# Reshaping a nanobody against a WYL domain-containing protein

The target was a WYL domain-containing protein from Coriobacteriales, possibly a single domain of it. The site was mostly helical, with some strand and loop, and mixed hydrophobic side chains with charged ones.

Target sequence: MRGLVAEEVECRRPWRFEIEFDEGKAAPHGTTADELYDRVGAFVEPYGNVRVARGTWQVCEGADEFRAQPVALARLVRERWVMQSVRAITYCEDGVEGDYLDVVRRVSPRLICD

Starting nanobody: EVQLVESGGGLVQPGGSLRLSCAASGRTSSIYLMGWFRQAPGQEREFVALINLFGRSTDYSDSAKGRFTISRDNAKNTVYLQMNSLKPEDTGVYFCAAELLDDEPDFYWGQGTQVTVSS

Backbone model:
């Protein structure tokens, strides 16, 4: 196979987000954190992401970083099933890290479930 | 409930520069994406540049890279497009676009500002 592992690393871009779900928040809604992570994957992977850890998605090599990360994340937090059970969302975008729930709380508090 | 007003367009010679401005008003705190698209006669509106207002990251079309720079005012109500080394193929109407976090995933559009690059 040409393009062997040494020179090409799939989804090496630093743009990524991490999400944590709370089992205590998930259980009343009839779900588990593992099911929620799978559902997040189904939501964000079509935007050009790959799962690199249990709660972490990173842009795929060759994908549009802007669509894969900022756009996908903004649309993801509109989902009630996410916000009902989420504990934390952090992002790394062009080397800059931040707390995405803090952003949502400041600019669109109606999306926050309490 | 967001209004976008562009300015800064005009007639310029090849190799020249222009700076476009887009001022947003209304429910501006929810805007997470702002940027610029352009439309030449007989063509579809095409992407030029975007800025993520939450993370300050930027995205450019291939034709804009290296020549255009998108930036924002610290107050976060205005974005700019600095256009250098302009070419005749940059001619078109430049539209400001914005997408909000807590609204339908669709752009709000300004009315556009004409950029003409001609000798």
């Amino acid at each position: 196979m040409r393009g062997l592992v040494a020179e090409e690393v799939e989804c090496r871009r630093p743009w990524r987000f991490e999400i944590e779900f709370d089992e205590g928040k998930a259980a009343p809604h009839g779900t588990t954190a593992d099911e929620l992570y799978d559902r997040v994957g189904a939501f964000v992977e079509p935007y050009g992401n790959v799962r690199v850890a249990r709660g972490t998605w990173q842009v795929c090599e060759g994908a549009d970083e802007f669509r894969a990360q900022p756009v996908a994340l903004a649309r993801l937090v509109r989902e009630r099933w996410v916000m009902q059970s989420v504990r934390a969302i952090t992002y790394c975008e062009d080397g800059v890290e931040g707390d995405y729930l803090d952003v949502v709380r400041r600019v669109s508090p109606r999306l926050i479930c309490d | 409930e967001v209004q976008l007003v562009e300015s800064g367009g005009g007639l310029v010679q090849p190799g020249g520069s222009l700076r476009l401005s887009c001022a947003a008003s209304g429910r501006t705190s929810s805007i997470y994406l702002m940027g610029w698209f352009r439309q030449a006669p007989g063509q579809e509106r095409e992407f030029v540049a975007l800025i993520n207002l939450f993370g300050r990251s930027t995205d450019y079309s291939d034709s804009a890279k290296g020549r255009f720079t998108i930036s924002r005012d610290n107050a976060k109500n205005t974005v700019y497009l600095q256009m250098n080394s302009l070419k005749p193929e940059d001619t078109g109407v430049y539209f400001c676009a914005a997408e909000l976090l807590d609204d339908e995933p669709d752009f709000y559009w300004g009315q556009g500002t004409q950029v003409t690059v001609s000798s």

All structures and outcomes here came from predicting each complex and assessing its interface, not from experiment. Numbering runs sequentially along each chain rather than by an antibody scheme. Every change was made in the binder's recognition loops, CDR1, CDR2 and CDR3.

## Asn52→Ser

Asn52 in CDR2 lay against the target's Phe66 and Pro70 and hydrogen-bonded to its Glu93. In the serine variant, the binder's predicted hold was much weaker. Ser52 kept only the Phe66 contact, probably because it was too short to reach the other partners.

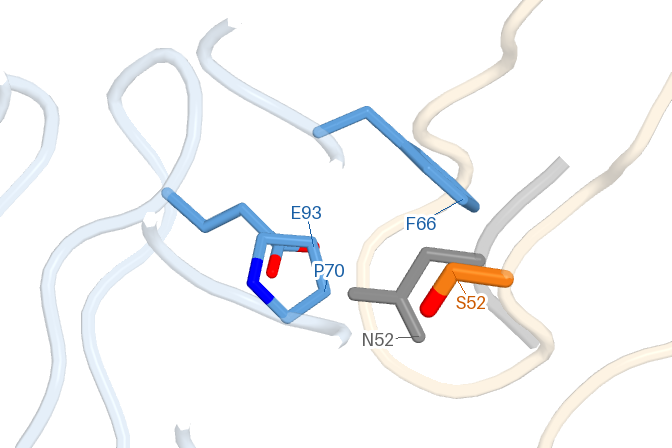
Asn52→Ser, with the old side chain in gray, the new one in orange, and target Phe66, Pro70 and Glu93 in blue. Throughout, dashed lines are the polar contacts of just the one model drawn; the text follows the consensus of the predictions, so the two can differ.

## Asp59→Tyr + Glu99→Gln + Pro105→Glu

Asp59 in CDR2 touched target Phe66, near the like-charged Asp64. In CDR3, Glu99 formed a salt bridge with target Arg75, and Pro105 rested against that arginine. Checked in silico, the variant looked like a large downgrade, with no reliable binding position. Neutralizing the salt bridge may have contributed, but the changes were not separated.

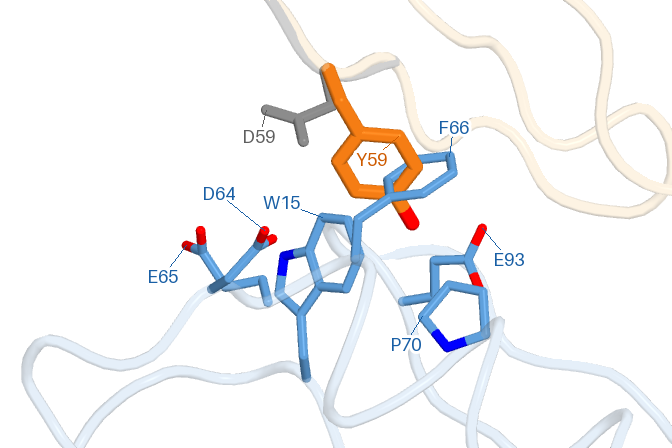
Asp59→Tyr near target Asp64, Glu65 and Phe66, with the variant overlaid on the earlier design's pose.

## Leu33→Pro + Ser57→Ile + Asp102→Tyr

Leu33 in CDR1 contacted target Phe66. Ser57 in CDR2 met target Trp15 and hydrogen-bonded to Glu93, while Asp102 in CDR3 met target Leu111 and hydrogen-bonded to Ser108. Against the best design so far, the modelled hold was far looser. The binder could not be placed with confidence. Proline restricts the backbone and the other replacements add bulk, so any could have been responsible.

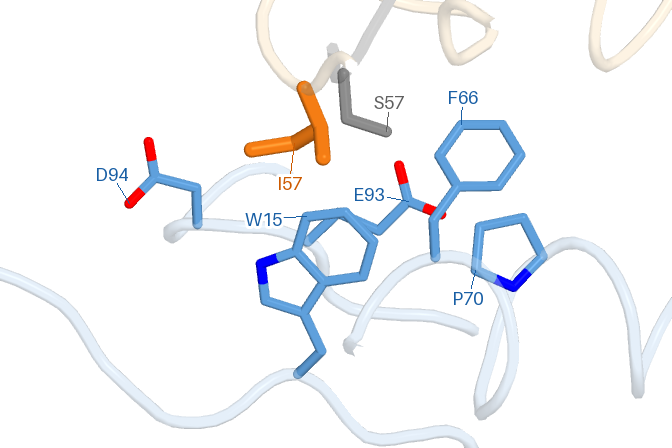
Ser57→Ile beside target Trp15, Phe66 and Glu93.

## Tyr32→Leu

Tyr32 in CDR1 sat against Ala74 on a target helix. With leucine there, predicted binding was much weaker, and no trustworthy arrangement emerged. A broad ring may cover the surface around a small alanine in a way that branched leucine cannot.

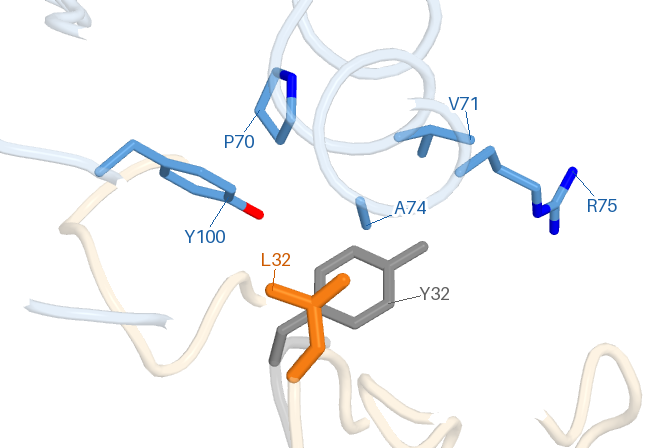
Tyr32→Leu near target Val71, Ala74 and Arg75.

## Ile51→Glu

Ile51 in CDR2 only grazed target Phe66. Computationally, the change looked like a wash, and it was not kept. Glu51 was just as peripheral, which probably explains why such different chemistry mattered so little.

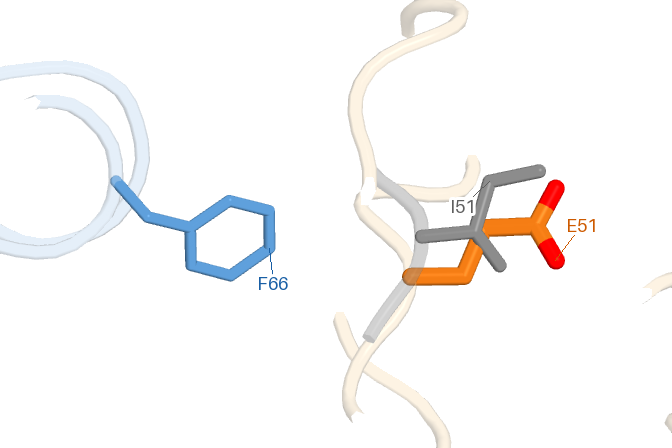
Ile51→Glu with target Phe66.

## Tyr32→Phe + Ser57→Ala + Pro105→Leu

The binder's Tyr32 touched target Ala74, its Ser57 met target Trp15 and hydrogen-bonded to Glu93, and its Pro105 leaned on target Arg75. The predicted hold was neither firmer nor looser, so the starting design stayed.

Phe32 preserved the Ala74 contact. Ala57 fitted against target Trp15, Phe66 and Glu93, with a backbone hydrogen bond to the last, while Leu105 found no consistent partner. Both hydroxyls and the proline thus seemed dispensable, although gains and losses could have cancelled.

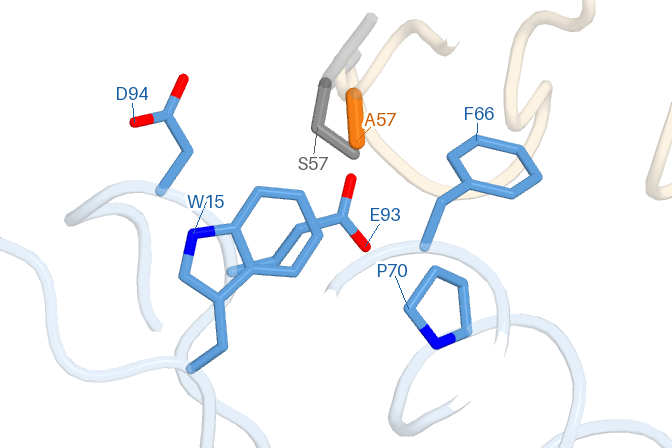
Ser57→Ala among target Trp15, Phe66 and Glu93.

## Tyr32→Ile + Leu33→Val + Asn52→Gly

The binder's Tyr32 covered target Ala74, and its Leu33 and Asn52 shared target Phe66, with the asparagine also reaching Pro70 and Glu93. In this variant, the computed hold was much weaker, and the binder's placement became uncertain. Losing the ring at 32 and shortening residue 52 had each already hurt, so little could be inferred about the valine.

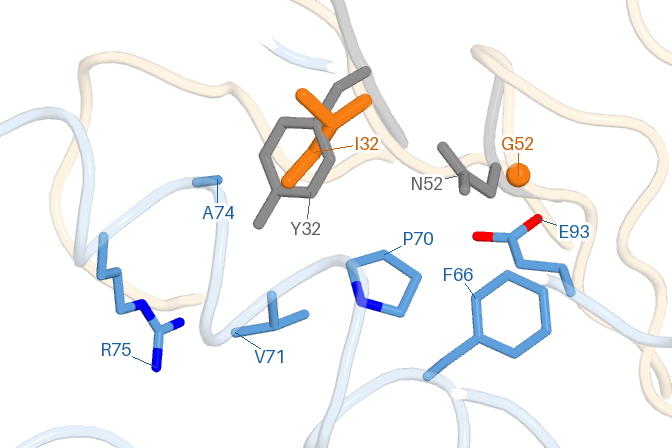
Tyr32→Ile + Asn52→Gly near target Phe66, Pro70, Ala74 and Glu93.

## Ser30→Asn

Ser30 in CDR1 brushed target Val107 and Ser108. In silico, the variant came out about even and was set aside. Asn30 made fuller contact with Val107, but apparently too little to matter.

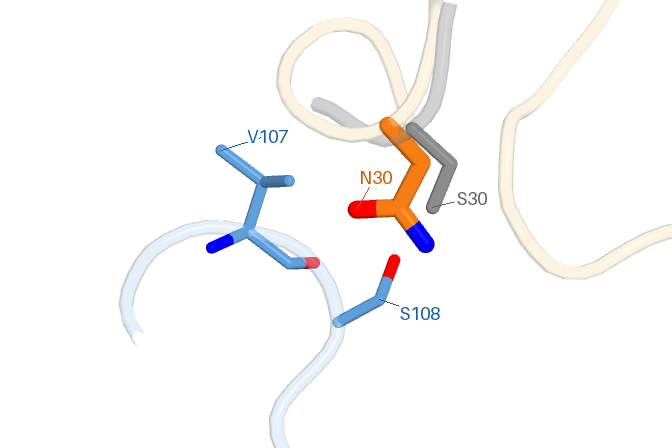
Ser30→Asn beside target Val107 and Ser108.

## Ser30→Arg + Leu50→Gln + Asp59→Leu

The binder's Ser30 skimmed target Val107 and Ser108, while Leu50 and Asp59 in CDR2 both met target Phe66. Compared with the best design so far, the expected hold was far looser. No dependable complex was obtained. Polar glutamine may suit the phenylalanine ring less well than leucine did, though the other changes could equally have been at fault.

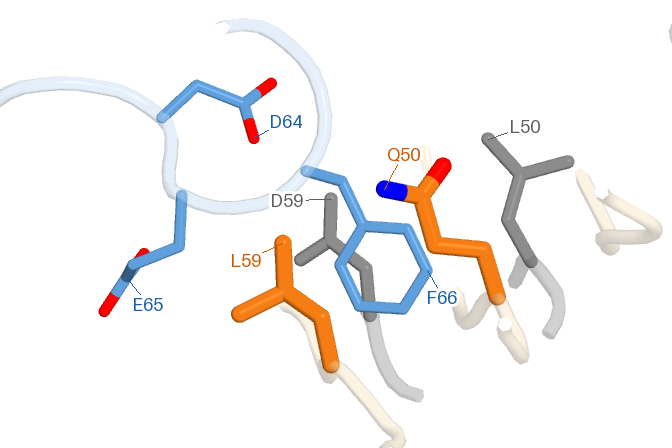
Leu50→Gln + Asp59→Leu near target Asp64, Glu65 and Phe66.

## Phe54→Leu

Phe54 in CDR2 rested on a helical patch formed by the target's Tyr100, Val103 and Val107. In the leucine variant, the predicted hold was stronger, and the change was carried forward.

Leu54 touched the same residues, and the binder's Ser57 gained a backbone hydrogen bond to target Glu93. A smaller side chain that was still hydrophobic may have let the loop settle more comfortably while keeping the patch covered.

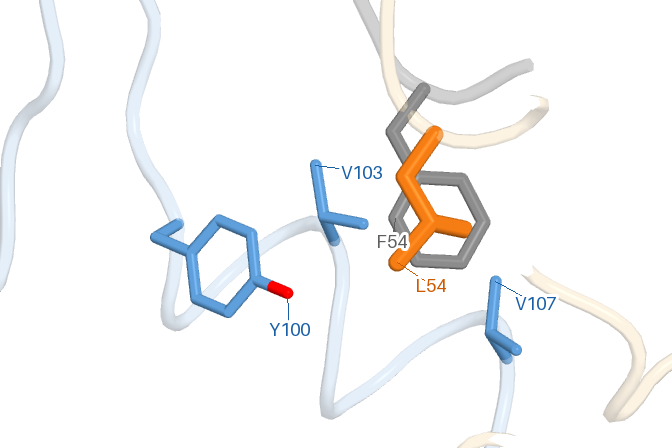
Phe54→Leu against target Tyr100, Val103 and Val107.

## Ser29→Leu + Leu33→Ile + Asn52→Ser

In CDR1, Ser29 scarcely reached target Val107, and Leu33 contacted target Phe66. The binder's Asn52 engaged target Phe66, Pro70 and Glu93. Modelling suggested a severe downgrade and gave no convincing binding position. Ser52 had been costly alone, making it a plausible contributor here.

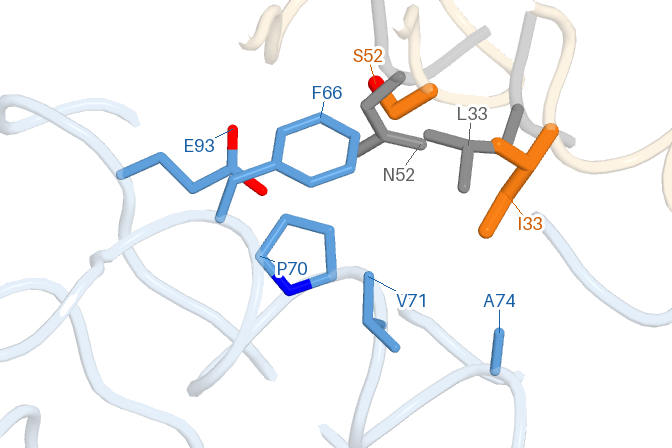
Leu33→Ile + Asn52→Ser near target Phe66, Pro70 and Glu93.

## Glu104→Asp

Glu104 in CDR3 made only glancing contact with target Arg78. Beside the best design so far, the variant's computed hold was about level, and it was not adopted. Asp104 kept the same charge and marginal contact. The binder's Asp102 stopped nestling against target Arg110, at no evident cost.

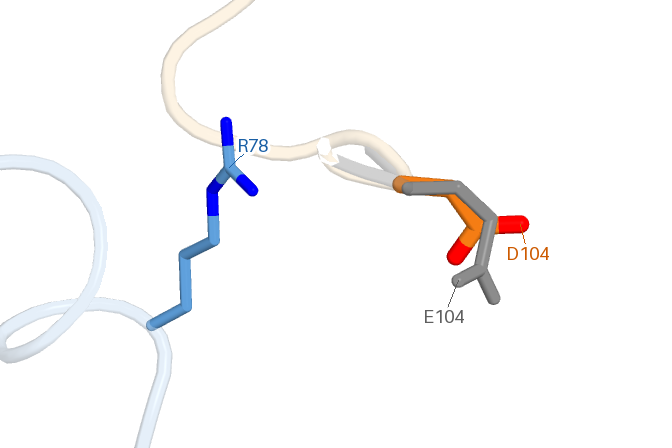
Glu104→Asp with target Arg78.

## Ser29→Leu

The binder's Ser29 sat at the fringe of the interface, just reaching target Val107. With this change alone, the predicted hold was much weaker. Leu29 hardly touched the valine either, so the contacts did not explain the loss.

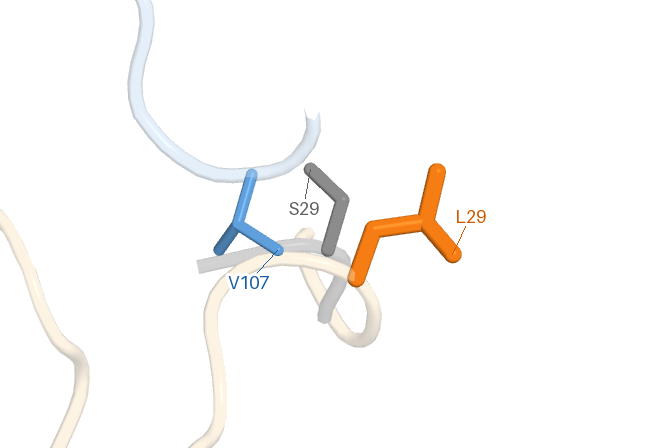
Ser29→Leu near target Val107.

## Leu33→Val + Thr58→Asn + Leu100→His

The binder's Leu33 pressed on target Phe66, which Thr58 in CDR2 only grazed. Leu100 in CDR3 had a backbone hydrogen bond to target Arg78. Checked in silico, the variant looked like an upgrade, and all three changes joined Leu54 in the best design so far.

Val33 still met Phe66, Asn58 remained peripheral, and His100 had no consistent target contact. The binder's Ser57 also lost contact with Phe66. The contacts offered no explanation for the gain, and no single change could be credited.

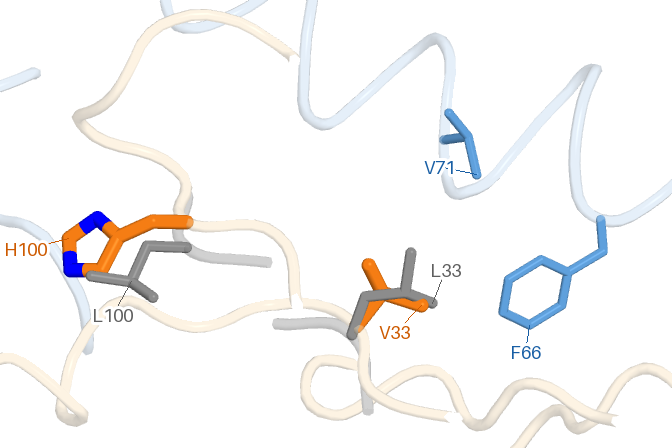
Leu33→Val + Leu100→His with target Phe66 and Val71.

## Asp102→Tyr

The binder's Asp102 now lay against target Ser108 and Arg110, hydrogen-bonding to the first and forming a salt bridge with the second. Judged against the best design so far, the variant's predicted hold was far looser. Its position on the target was unresolved. A bulky, neutral ring was probably a poor substitute for a compact carboxylate between these polar partners.

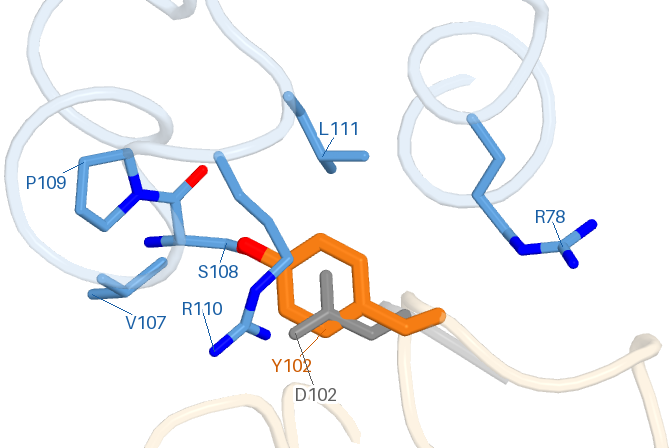
Asp102→Tyr near target Ser108, Arg110 and Leu111, with the variant overlaid on the earlier design's pose.

## Tyr32→Ile + Asn52→Arg + Leu54→Ile

The binder's Tyr32 met target Ala74, its Asn52 touched target Phe66 and hydrogen-bonded to Glu93, and its Leu54 covered target Val103 and Val107. In this variant, the modelled hold was much weaker.

Both isoleucines kept their predecessors' partners, and Arg52 added target Pro70, Tyr91 and a salt bridge to Glu93. However, the binder's Ser57 lost its backbone bond to Glu93. A like-charge pairing appeared between binder Asp59 and target Glu65, while another, between binder Arg27 and target Arg110, disappeared. The missing ring or a disturbed CDR2 may have outweighed the added contacts.

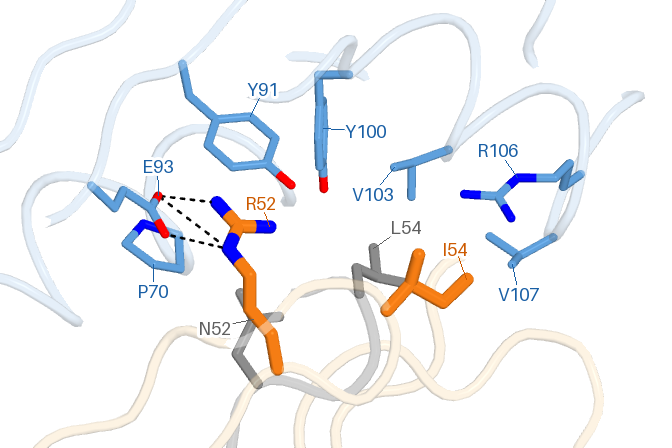
Asn52→Arg + Leu54→Ile among target Tyr91, Glu93, Val103 and Val107.

## Leu101→Ile

Leu101 in CDR3 sat among target Ala74, Ser108 and Leu111, with a backbone hydrogen bond to Arg78. Computation pointed to a large downgrade, with no reliable complex. Isoleucine is the same size but branches nearer the backbone, suggesting that shape mattered here as well as hydrophobicity.

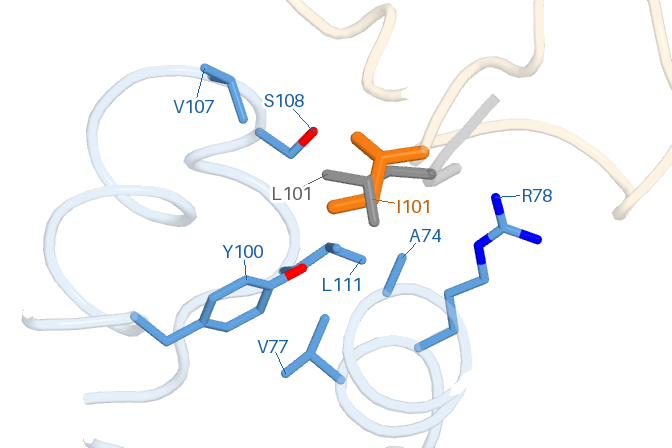
Leu101→Ile among target Ala74, Arg78, Ser108 and Leu111.

## Ser57→Tyr

The binder's Ser57 touched target Trp15 and held Glu93 through side-chain and backbone hydrogen bonds. Relative to the best design so far, the expected hold was far looser, and the binder could not be confidently positioned. Since alanine had been tolerated in a combined variant, bulk seemed a likelier cause than loss of the serine hydroxyl.

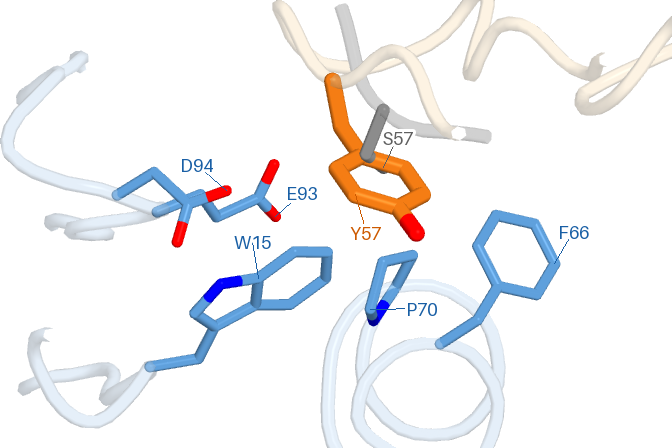
Ser57→Tyr beside target Trp15, Phe66 and Glu93.

## Gly55→Lys

Gly55 in CDR2 lay just within reach of target Glu93. In the lysine variant, the predicted hold was much weaker.

Lys55 contacted target Tyr91 and formed a salt bridge with Glu93, and the binder's Leu101 picked up target Val107. Yet, as in the Arg52 variant, binder Ser57 lost its backbone bond to Glu93. Glycine may have allowed a loop shape that the new salt bridge could not make up for.

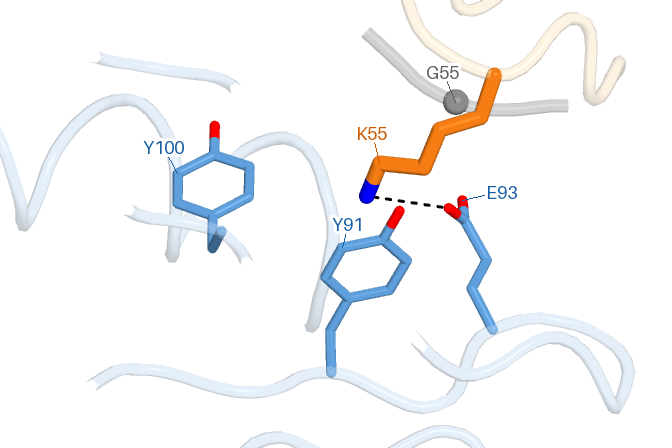
Gly55→Lys near target Tyr91, Glu93 and Tyr100.

## The final design and what the predictions favor

The best design overall carried Leu33→Val + Phe54→Leu + Thr58→Asn + Leu100→His. It was predicted to bind far better than the start, with a confidently modelled interface.

Final nanobody: EVQLVESGGGLVQPGGSLRLSCAASGRTSSIYVMGWFRQAPGQEREFVALINLLGRSNDYSDSAKGRFTISRDNAKNTVYLQMNSLKPEDTGVYFCAAEHLDDEPDFYWGQGTQVTVSS

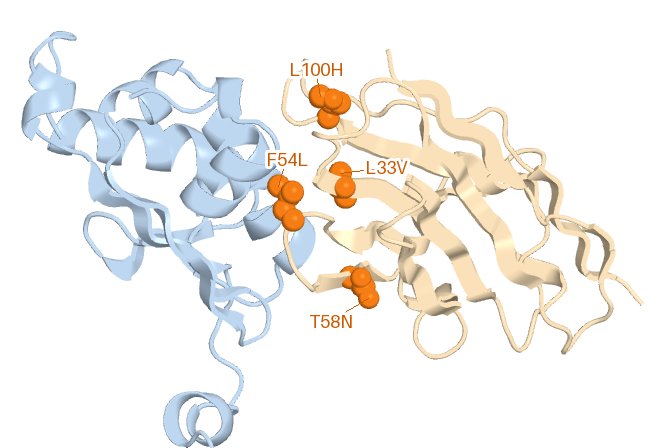
The whole final complex, with the target in pale blue, the binder in pale orange, and side chains that differ from the start as orange spheres.

The predictions favor closely fitted hydrophobic side chains over the target's helices. On the binder, that means an aromatic ring at 32 against target Ala74, leucine at 54 on target Val103 and Val107, and leucine rather than isoleucine at 101. Binder Val33 and Leu50 covered target Phe66, although neither position was changed alone and the valine's gain was shared with Asn58 and His100.

Around target Glu93, they favor a compact CDR2, with asparagine at 52, glycine at 55 and a small residue at 57 that keeps its backbone hydrogen bond. In CDR3 they favor aspartate at 102, facing target Ser108 and Arg110. The best design also retained Glu99's salt bridge to target Arg75 and the backbone bonds from binder Leu101 and Asp103 to target Arg78.

The predictions argue against bulky residues at binder positions 57 and 102, leucine at 29, and long, positively charged side chains reaching for target Glu93. On this surface, preserving the fit of the loops appeared to count for more than adding contacts.